Designing a minibinder against the ribosomal silencing factor RsfS

Target, RsfS from Aeromonadales: MIINTTNEFDTTAKLQEAAIRSLESSKALDIIAIDVKEHSSITDTMLICTGTSNRHVCAIADRLVDYLAKHGIHGVEVDGTAEGKWVLADLGNVMVHIMQDEARQRYQLENLYRCMAAGIDEQ

Starting minibinder: SREEEEALRALEEAFENLQEAIRDLAEIAKEQSGGSGAAFYRLLQVLEELLKKAVEMIRRAFARQ

Co-folded model of the target and the binder:
Amino acid sequence: MIINTTNEFDTTAKLQEAAIRSLESSKALDIIAIDVKEHSSITDTMLICTGTSNRHVCAIADRLVDYLAKHGIHGVEVDGTAEGKWVLADLGNVMVHIMQDEARQRYQLENLYRCMAAGIDEQ
Amino acid sequence: SREEEEALRALEEAFENLQEAIRDLAEIAKEQSGGSGAAFYRLLQVLEELLKKAVEMIRRAFARQ
């Protein structure tokens, strides 16, 4: 369960910006944000980034959790493989995918969003 | 239509790949990573919503052609 002592991190934009700053400081690659607010009742944004090794992926995740804790956000659920190929940090309104390139290419999260974008109302 | 069917097939294949990976990750998280698998189970719920919406959007777009 996420414990946030300020309402400012209850806004997706501020939480997303904080998460991106942490990912950048950890040298995560290819950071993208996918807005799902109009399509999901559960979360607002999926952040996706790439780590260069299992150690780098796990370090990105650990530093993200530490960064958020220093800003009053505690209880972030983090799940991942033992080898660190895909780690998920659940910030509530923002879910952060930290993946090695192999996993990112295999599961094609960008293709999901391309298909959704192609389904917009066009005349 | 053929275009609609192809778009739906591509979407469903991508989604099935994701569901498989996430179920595996949830099981591994429960066994070894100190997590409950809760983040991955929430992600599965998000993906179900996204798939349903994307199918709806694709069908609506083709119905208007």

Nothing was measured in a lab: the structures were predicted, and each effect was judged from the computed interface.

Step 1. The replacements L11F, A29H and R42H ranked lower than the starting design, which remained the template, the best design so far. The binder's Arg42 had formed a salt bridge with target Asp90 and touched Ile42 and the Gly92 backbone; the shorter histidine offered only a hydrogen bond to Asp90. Binder His29 lost target Asp79, while Phe11 added target Met116. The missing charge pair was a plausible cost.

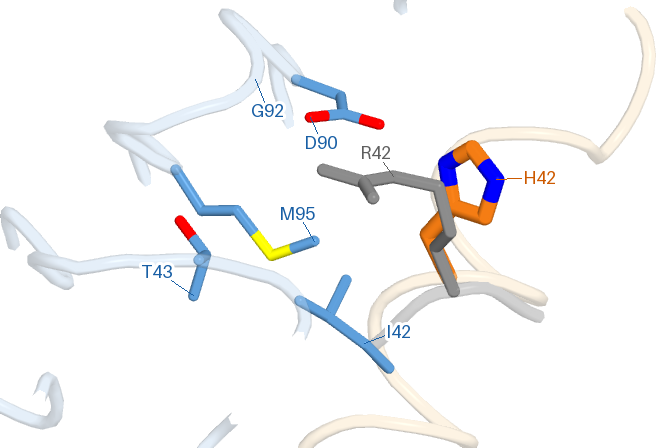
R42H near target Ile42, Asp90 and Gly92, with the old side chain gray, the new one orange and target residues blue. The close-ups each come from a single predicted structure, whose polar contacts are dashed; the text goes by what most predictions agree on, which may be fewer bonds.

Step 2. L11I, S33D and L50F were predicted to diminish binding. At binder position 50, phenylalanine exchanged target Leu112 for Tyr113, and at position 11, isoleucine exchanged Cys115 for Ile120. Asp33, in the binder's loop, stayed peripheral. Contacts from binder Ala21 to target Tyr107 and from Val46 to Thr43 disappeared, suggesting that the new shapes disturbed the fit of both helices.

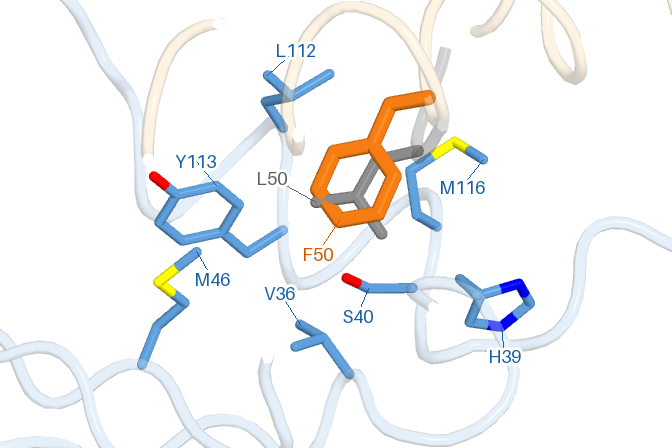
L50F among target Val36, His39, Leu112, Tyr113 and Met116.

Step 3. With I22V and E49L, the design was far less likely to bind, by the model, and could not be placed reliably. In the template, binder Ile22 lay against target Trp86, and binder Glu49 hydrogen-bonded to the target loop at Ser40 and Ser41. A leucine side chain cannot make such bonds, which may explain part of the drop.

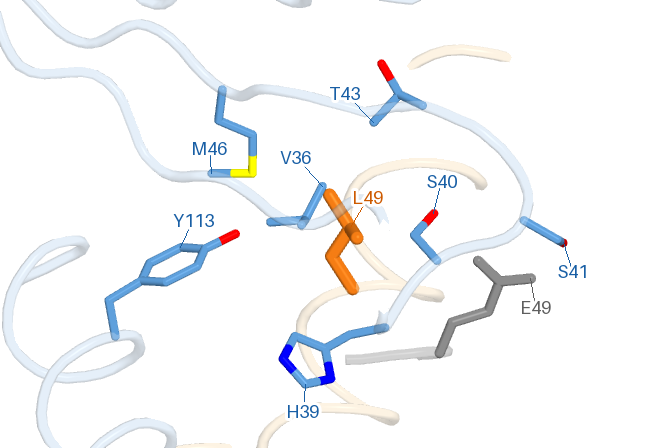
E49L laid onto the template's pose, beside target His39, Ser40 and Ser41.

Step 4. G37H, F40V and E49Y came out far behind in the prediction. No dependable arrangement emerged, leaving only the old contacts as evidence. The binder's Gly37 and Phe40 had made backbone hydrogen bonds to target Asp79, and Phe40 also covered target Gly80 and Leu88. This patch and the serine-binding Glu49 were altered together, so either could have been responsible.

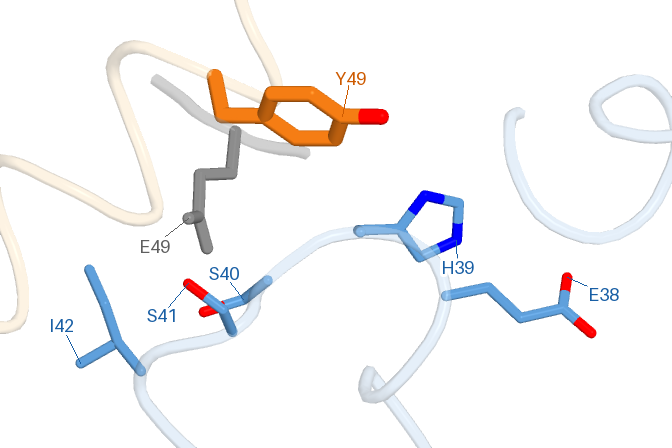
E49Y beside target His39, Ser40, Ser41 and Ile42.

Step 5. The pair A38N and A39V was computed to be strongly unfavorable. Binder Val39 reached target Asp90 in addition to alanine's neighbors, but the backbone hydrogen bonds from binder residues 37 through 40 to target Asp79 all vanished. The first turn of a helix exposes amide groups that suit a carboxylate, and larger side chains probably held this turn too far away.

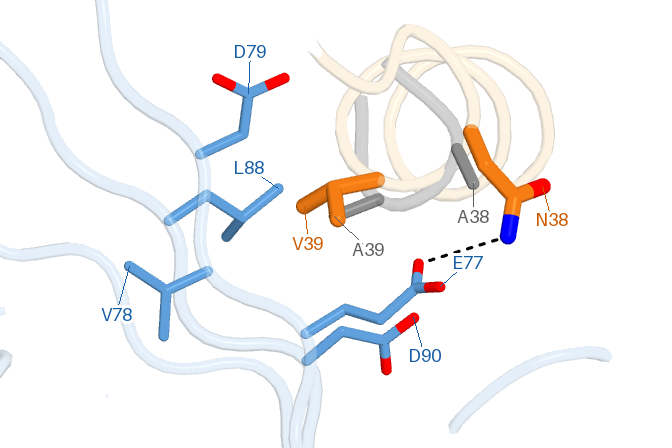
A39V and A38N near target Glu77, Asp79, Leu88 and Asp90.

Step 6. A variant carrying F15M, R42Y, L47W and L50S ranked far lower, and its position on the target was uncertain. Binder Phe15 and Leu47 had only grazed target Leu112. Tyrosine removed the charge that binder Arg42 presented to target Asp90, and serine removed most of the side chain that had met target Val36, His39, Leu112 and Met116. Their separate costs could not be resolved.

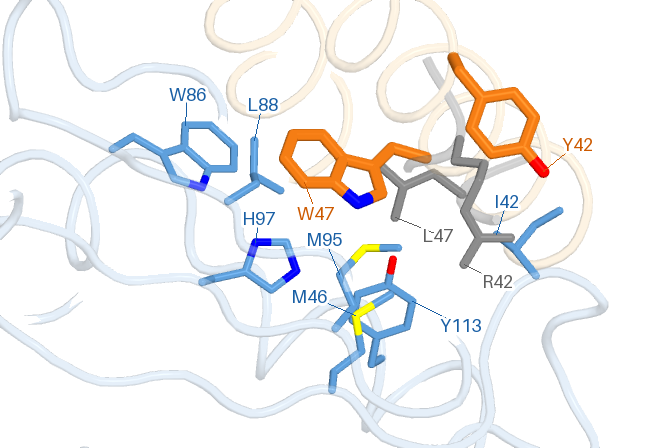
R42Y and L47W with target Ile42, Trp86, Met95 and Tyr113.

Step 7. F40K, Q45W, V46H and M57N were predicted to diminish binding sharply. Binder His46 hydrogen-bonded to target Ser40 and Tyr113, but binder Glu49 lost its bonds to Ser40 and the Ser41 backbone, as though histidine had displaced it. Binder Asn57 gave up methionine's close fit with target His39, Met116, Gly119 and Ile120. Lys40 of the binder no longer lay against target Gly80, and Trp45 added little.

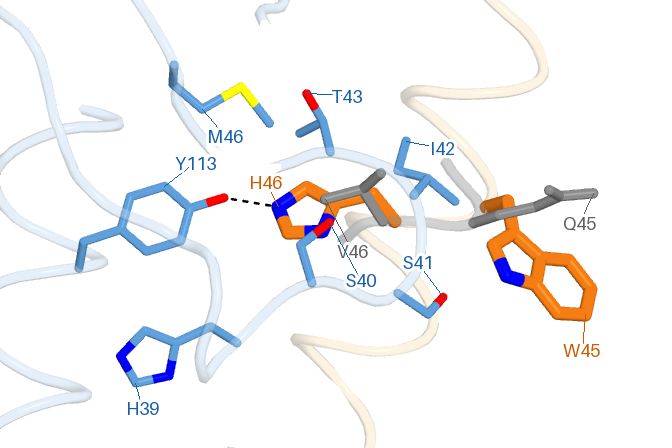
V46H and Q45W near target Ser40, Ser41, Ile42 and Tyr113.

Step 8. Q45L, L50Q and A61I left the design less likely to bind, by the model. Binder Leu45 and Ile61 settled against target Ile42 and Ile120, respectively. Binder Gln50 gained a hydrogen bond to target Tyr113 but lost Val36, His39 and Met116. That bond may not have repaid the cost of taking an amide out of water.

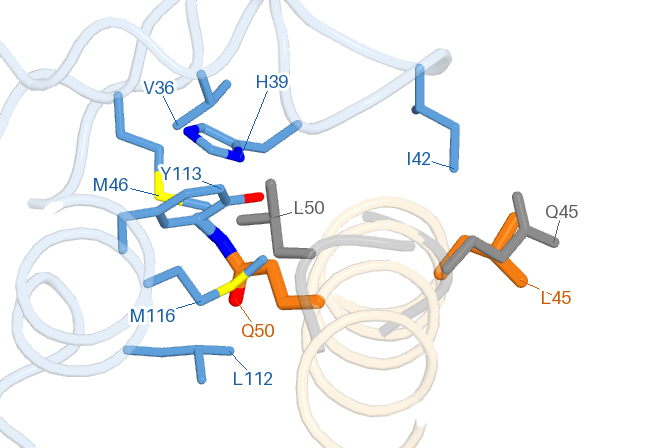
L50Q and Q45L with target His39, Ile42, Leu112 and Tyr113.

Step 9. G37A and A54L ranked higher, and this variant became the template. Binder Ala54 had scarcely reached target Met116, whereas leucine made a hydrophobic contact with Leu112. The binder's Asn17 and Glu20 also met target Tyr107, and its Gln32 bonded to the target's Gly80 backbone. These gains apparently outweighed the loss of the backbone bond from binder position 37 to target Asp79.

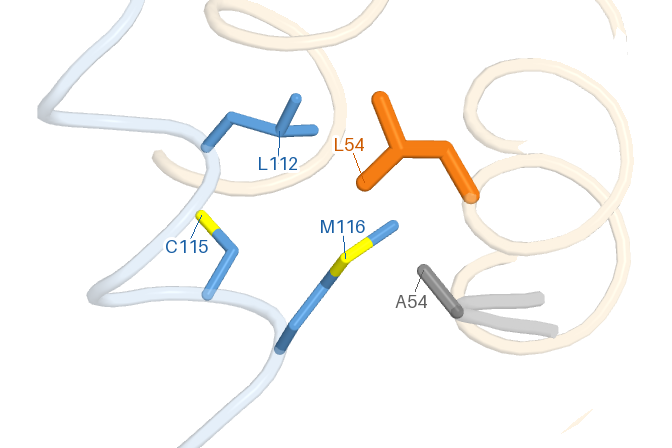
A54L beside target Leu112, Cys115 and Met116.

Step 10. The prediction put N17M, E20V, E49L and R64N far behind the new template, with no trustworthy placement. Binder Glu20 and Arg64 had formed salt bridges with target Arg106 and Glu122, respectively, and binder Asn17 had touched target Tyr107. Removing those charges along with the serine-binding carboxylate of Glu49 probably stripped away too much polar recognition.

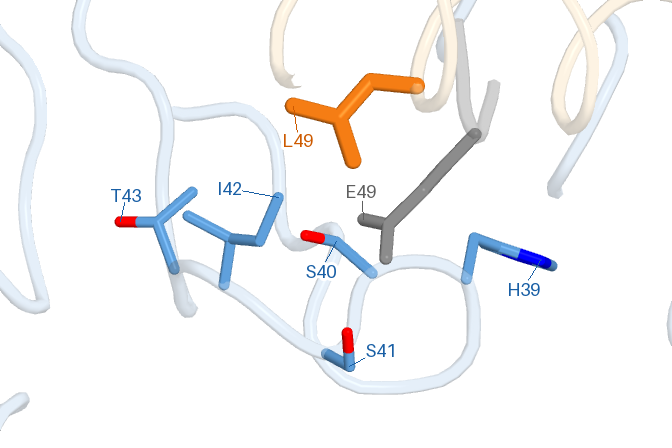
E49L laid onto the template's pose, near target Ser40, Ser41 and Ile42.

Step 11. A7R, E31R and A38P were predicted to boost binding and were carried forward. From positions that had lacked steady contacts, binder Arg7 reached target Ala118 and Arg31 brushed target Glu83. Binder Pro38 stayed against target Glu77 but, having no amide hydrogen, lost the backbone bond to Asp79. Proline often stabilizes a helix's first turn, and arginines may suit this acidic target, though neither effect was isolated.

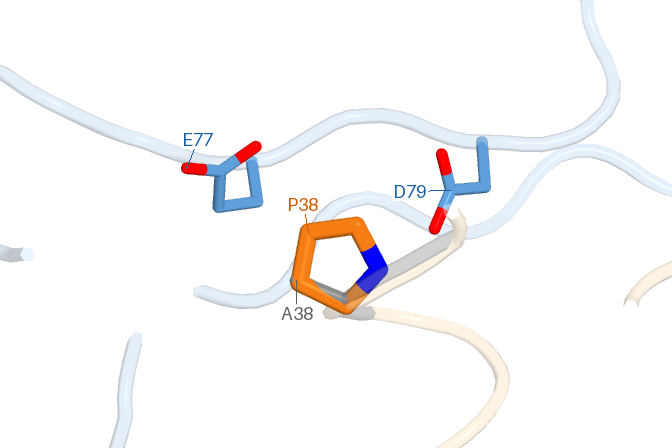
A38P beside target Glu77 and Asp79.

Step 12. L25A, P38Y, A39D and K53V were computed to be highly unfavorable, and the complex was too uncertain to interpret. Binder Ala39 had sat against target Glu77, Asp79 and Leu88, where aspartate would be expected to meet crowding and charge repulsion. Shortening binder Leu25 and Lys53 also threatened their contacts, the former with target Trp86 and the latter with His39 and Met116.

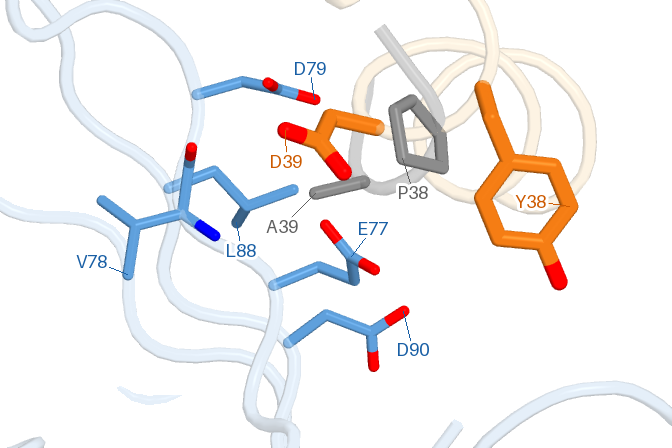
A39D and P38Y laid onto the template's pose, near target Glu77, Asp79 and Leu88.

Step 13. With R7L, A21E and K53M, the design ranked much lower. Binder Glu21 formed a salt bridge with target Arg106, but neighboring Glu20 lost its own bridge and its contact with target Tyr107, so the charge pair had merely moved. Binder Leu7 made no lasting contact, while Met53 kept lysine's partners. The contact losses therefore pointed to the binder's first helix.

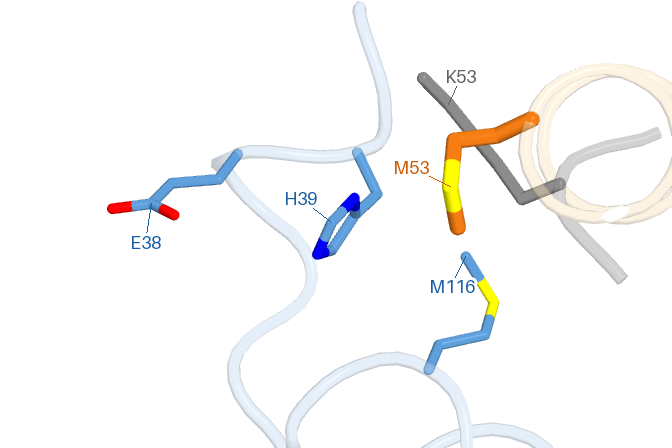
K53M with target Glu38, His39 and Met116.

Step 14. L25V, I28M, F40Y and L50N came out ahead in the prediction and entered the template. Binder Val25 stayed against target Trp86, and Met28 joined it. Binder Tyr40 kept phenylalanine's contacts and added a hydrogen bond to the Trp86 backbone. Binder Asn50 bonded to target Tyr113 and the His39 backbone, the latter a partner that glutamine had missed in step 8. Well-paired polar groups may have offset the hydrophobic contacts lost, including that of binder Leu54 with target Leu112.

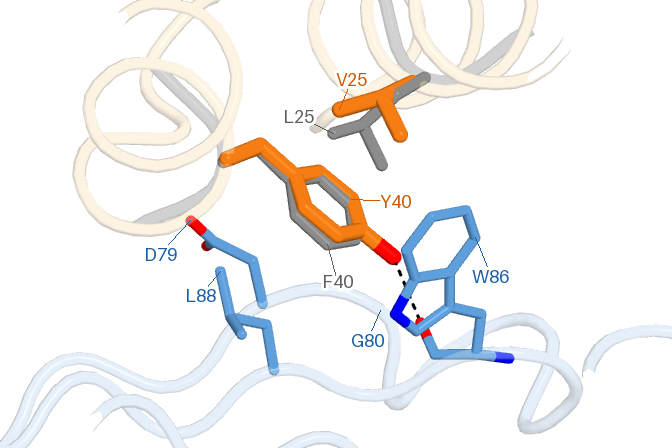
F40Y and L25V near target Asp79, Gly80, Trp86 and Leu88.

Step 15. By the model, A14S and A39I made binding far less likely. Binder Ser14 retained target Leu112. Ile39 touched more of the target than alanine had, yet binder Pro38 lost target Glu77, and Tyr40 lost its backbone bond to target Asp79 while gaining a bond to the Gly80 backbone. As with valine in step 5, extra bulk seemed to unseat the start of the helix.

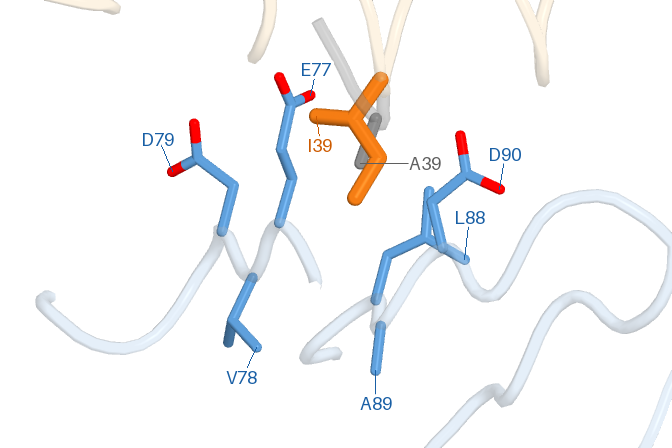
A39I among target Glu77, Asp79, Leu88 and Asp90.

Step 16. L43N and E49D ranked far below the template. Binder Asp49 preserved glutamate's contacts, but the binder shifted, and its Met28 left target Trp86. Binder Asn43 bonded to the Trp86 backbone and lost target His97. A polar group may have been poorly suited to the hydrophobic Trp86 and Leu88 surface, or the shorter acid may have pulled the binder out of position.

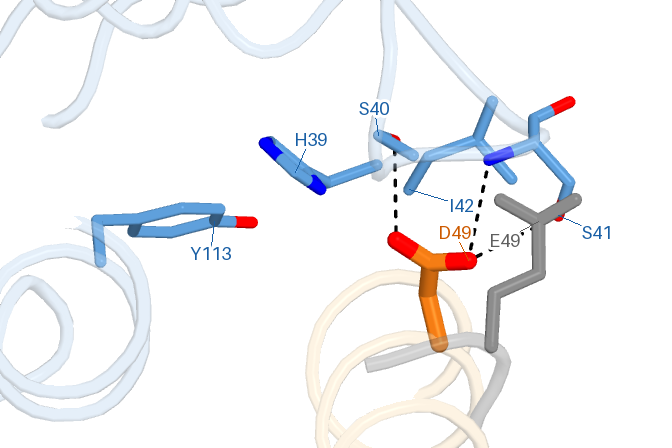
E49D beside target Ser40, Ser41 and Ile42.

Step 17. E49L and L54W were computed to be unfavorable, so the template was kept. Binder Leu49 still touched target Ile42 but made no hydrogen bonds to Ser40 or Ser41. Binder Trp54 spread across target Leu112 and Met116. This added hydrophobic contact apparently did not make up for the lost polar bonds.

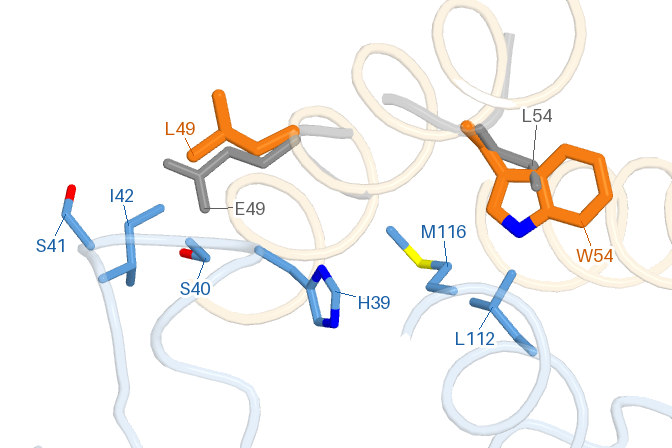
E49L and L54W with target Ser40, Ser41, Leu112 and Met116.

The best design overall was the template from step 14, carrying A7R, L25V, I28M, E31R, G37A, A38P, F40Y, L50N and A54L. It ranked far higher than the start, and its interface was predicted with confidence.

Final sequence: SREEEERLRALEEAFENLQEAIRDVAEMAKRQSGGSAPAYYRLLQVLEENLKKLVEMIRRAFARQ

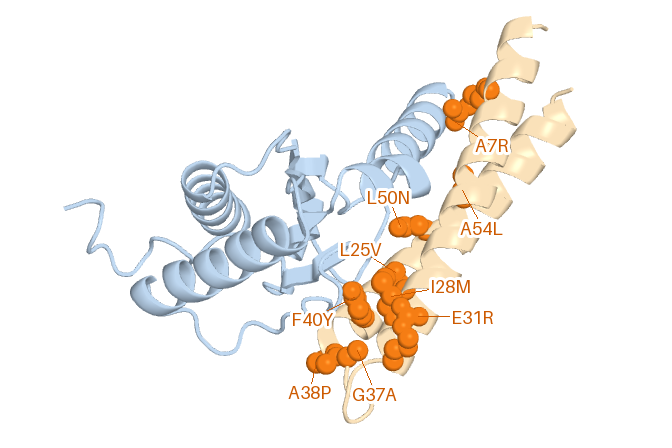
The whole final complex, with the target pale blue, the binder pale orange and side chains that differ from the start as orange spheres.

The predictions favored a binder whose second helix began snugly against target Asp79, with proline at 38, a small alanine at 39 and an aromatic residue at 40, where tyrosine added a hydrogen bond. Further along, they favored binder Arg42 opposite target Asp90, hydrophobic Leu43 and Val46 over the target's strands, and Glu49 at target Ser40 and Ser41. Binder position 50 accepted asparagine, with its amide well paired, and Lys53 and Met57 lay against target Met116.

On the first helix, the favored design presented nonpolar residues at 14 and 18 to target Leu112, and at 21, 25 and 28 to target Trp86. Binder Glu20 and Asp24 met target Tyr107, while Arg7 and Arg31 ended in salt bridges with target Glu122 and Glu83, respectively. Because replacements always came in groups, each individual preference remained an inference. The recurring patterns in the predictions argued against enlarging binder Ala39, replacing Glu49 or Arg42, or adding contacts at the expense of the hydrogen bonds made by binder positions 39, 40 and 49.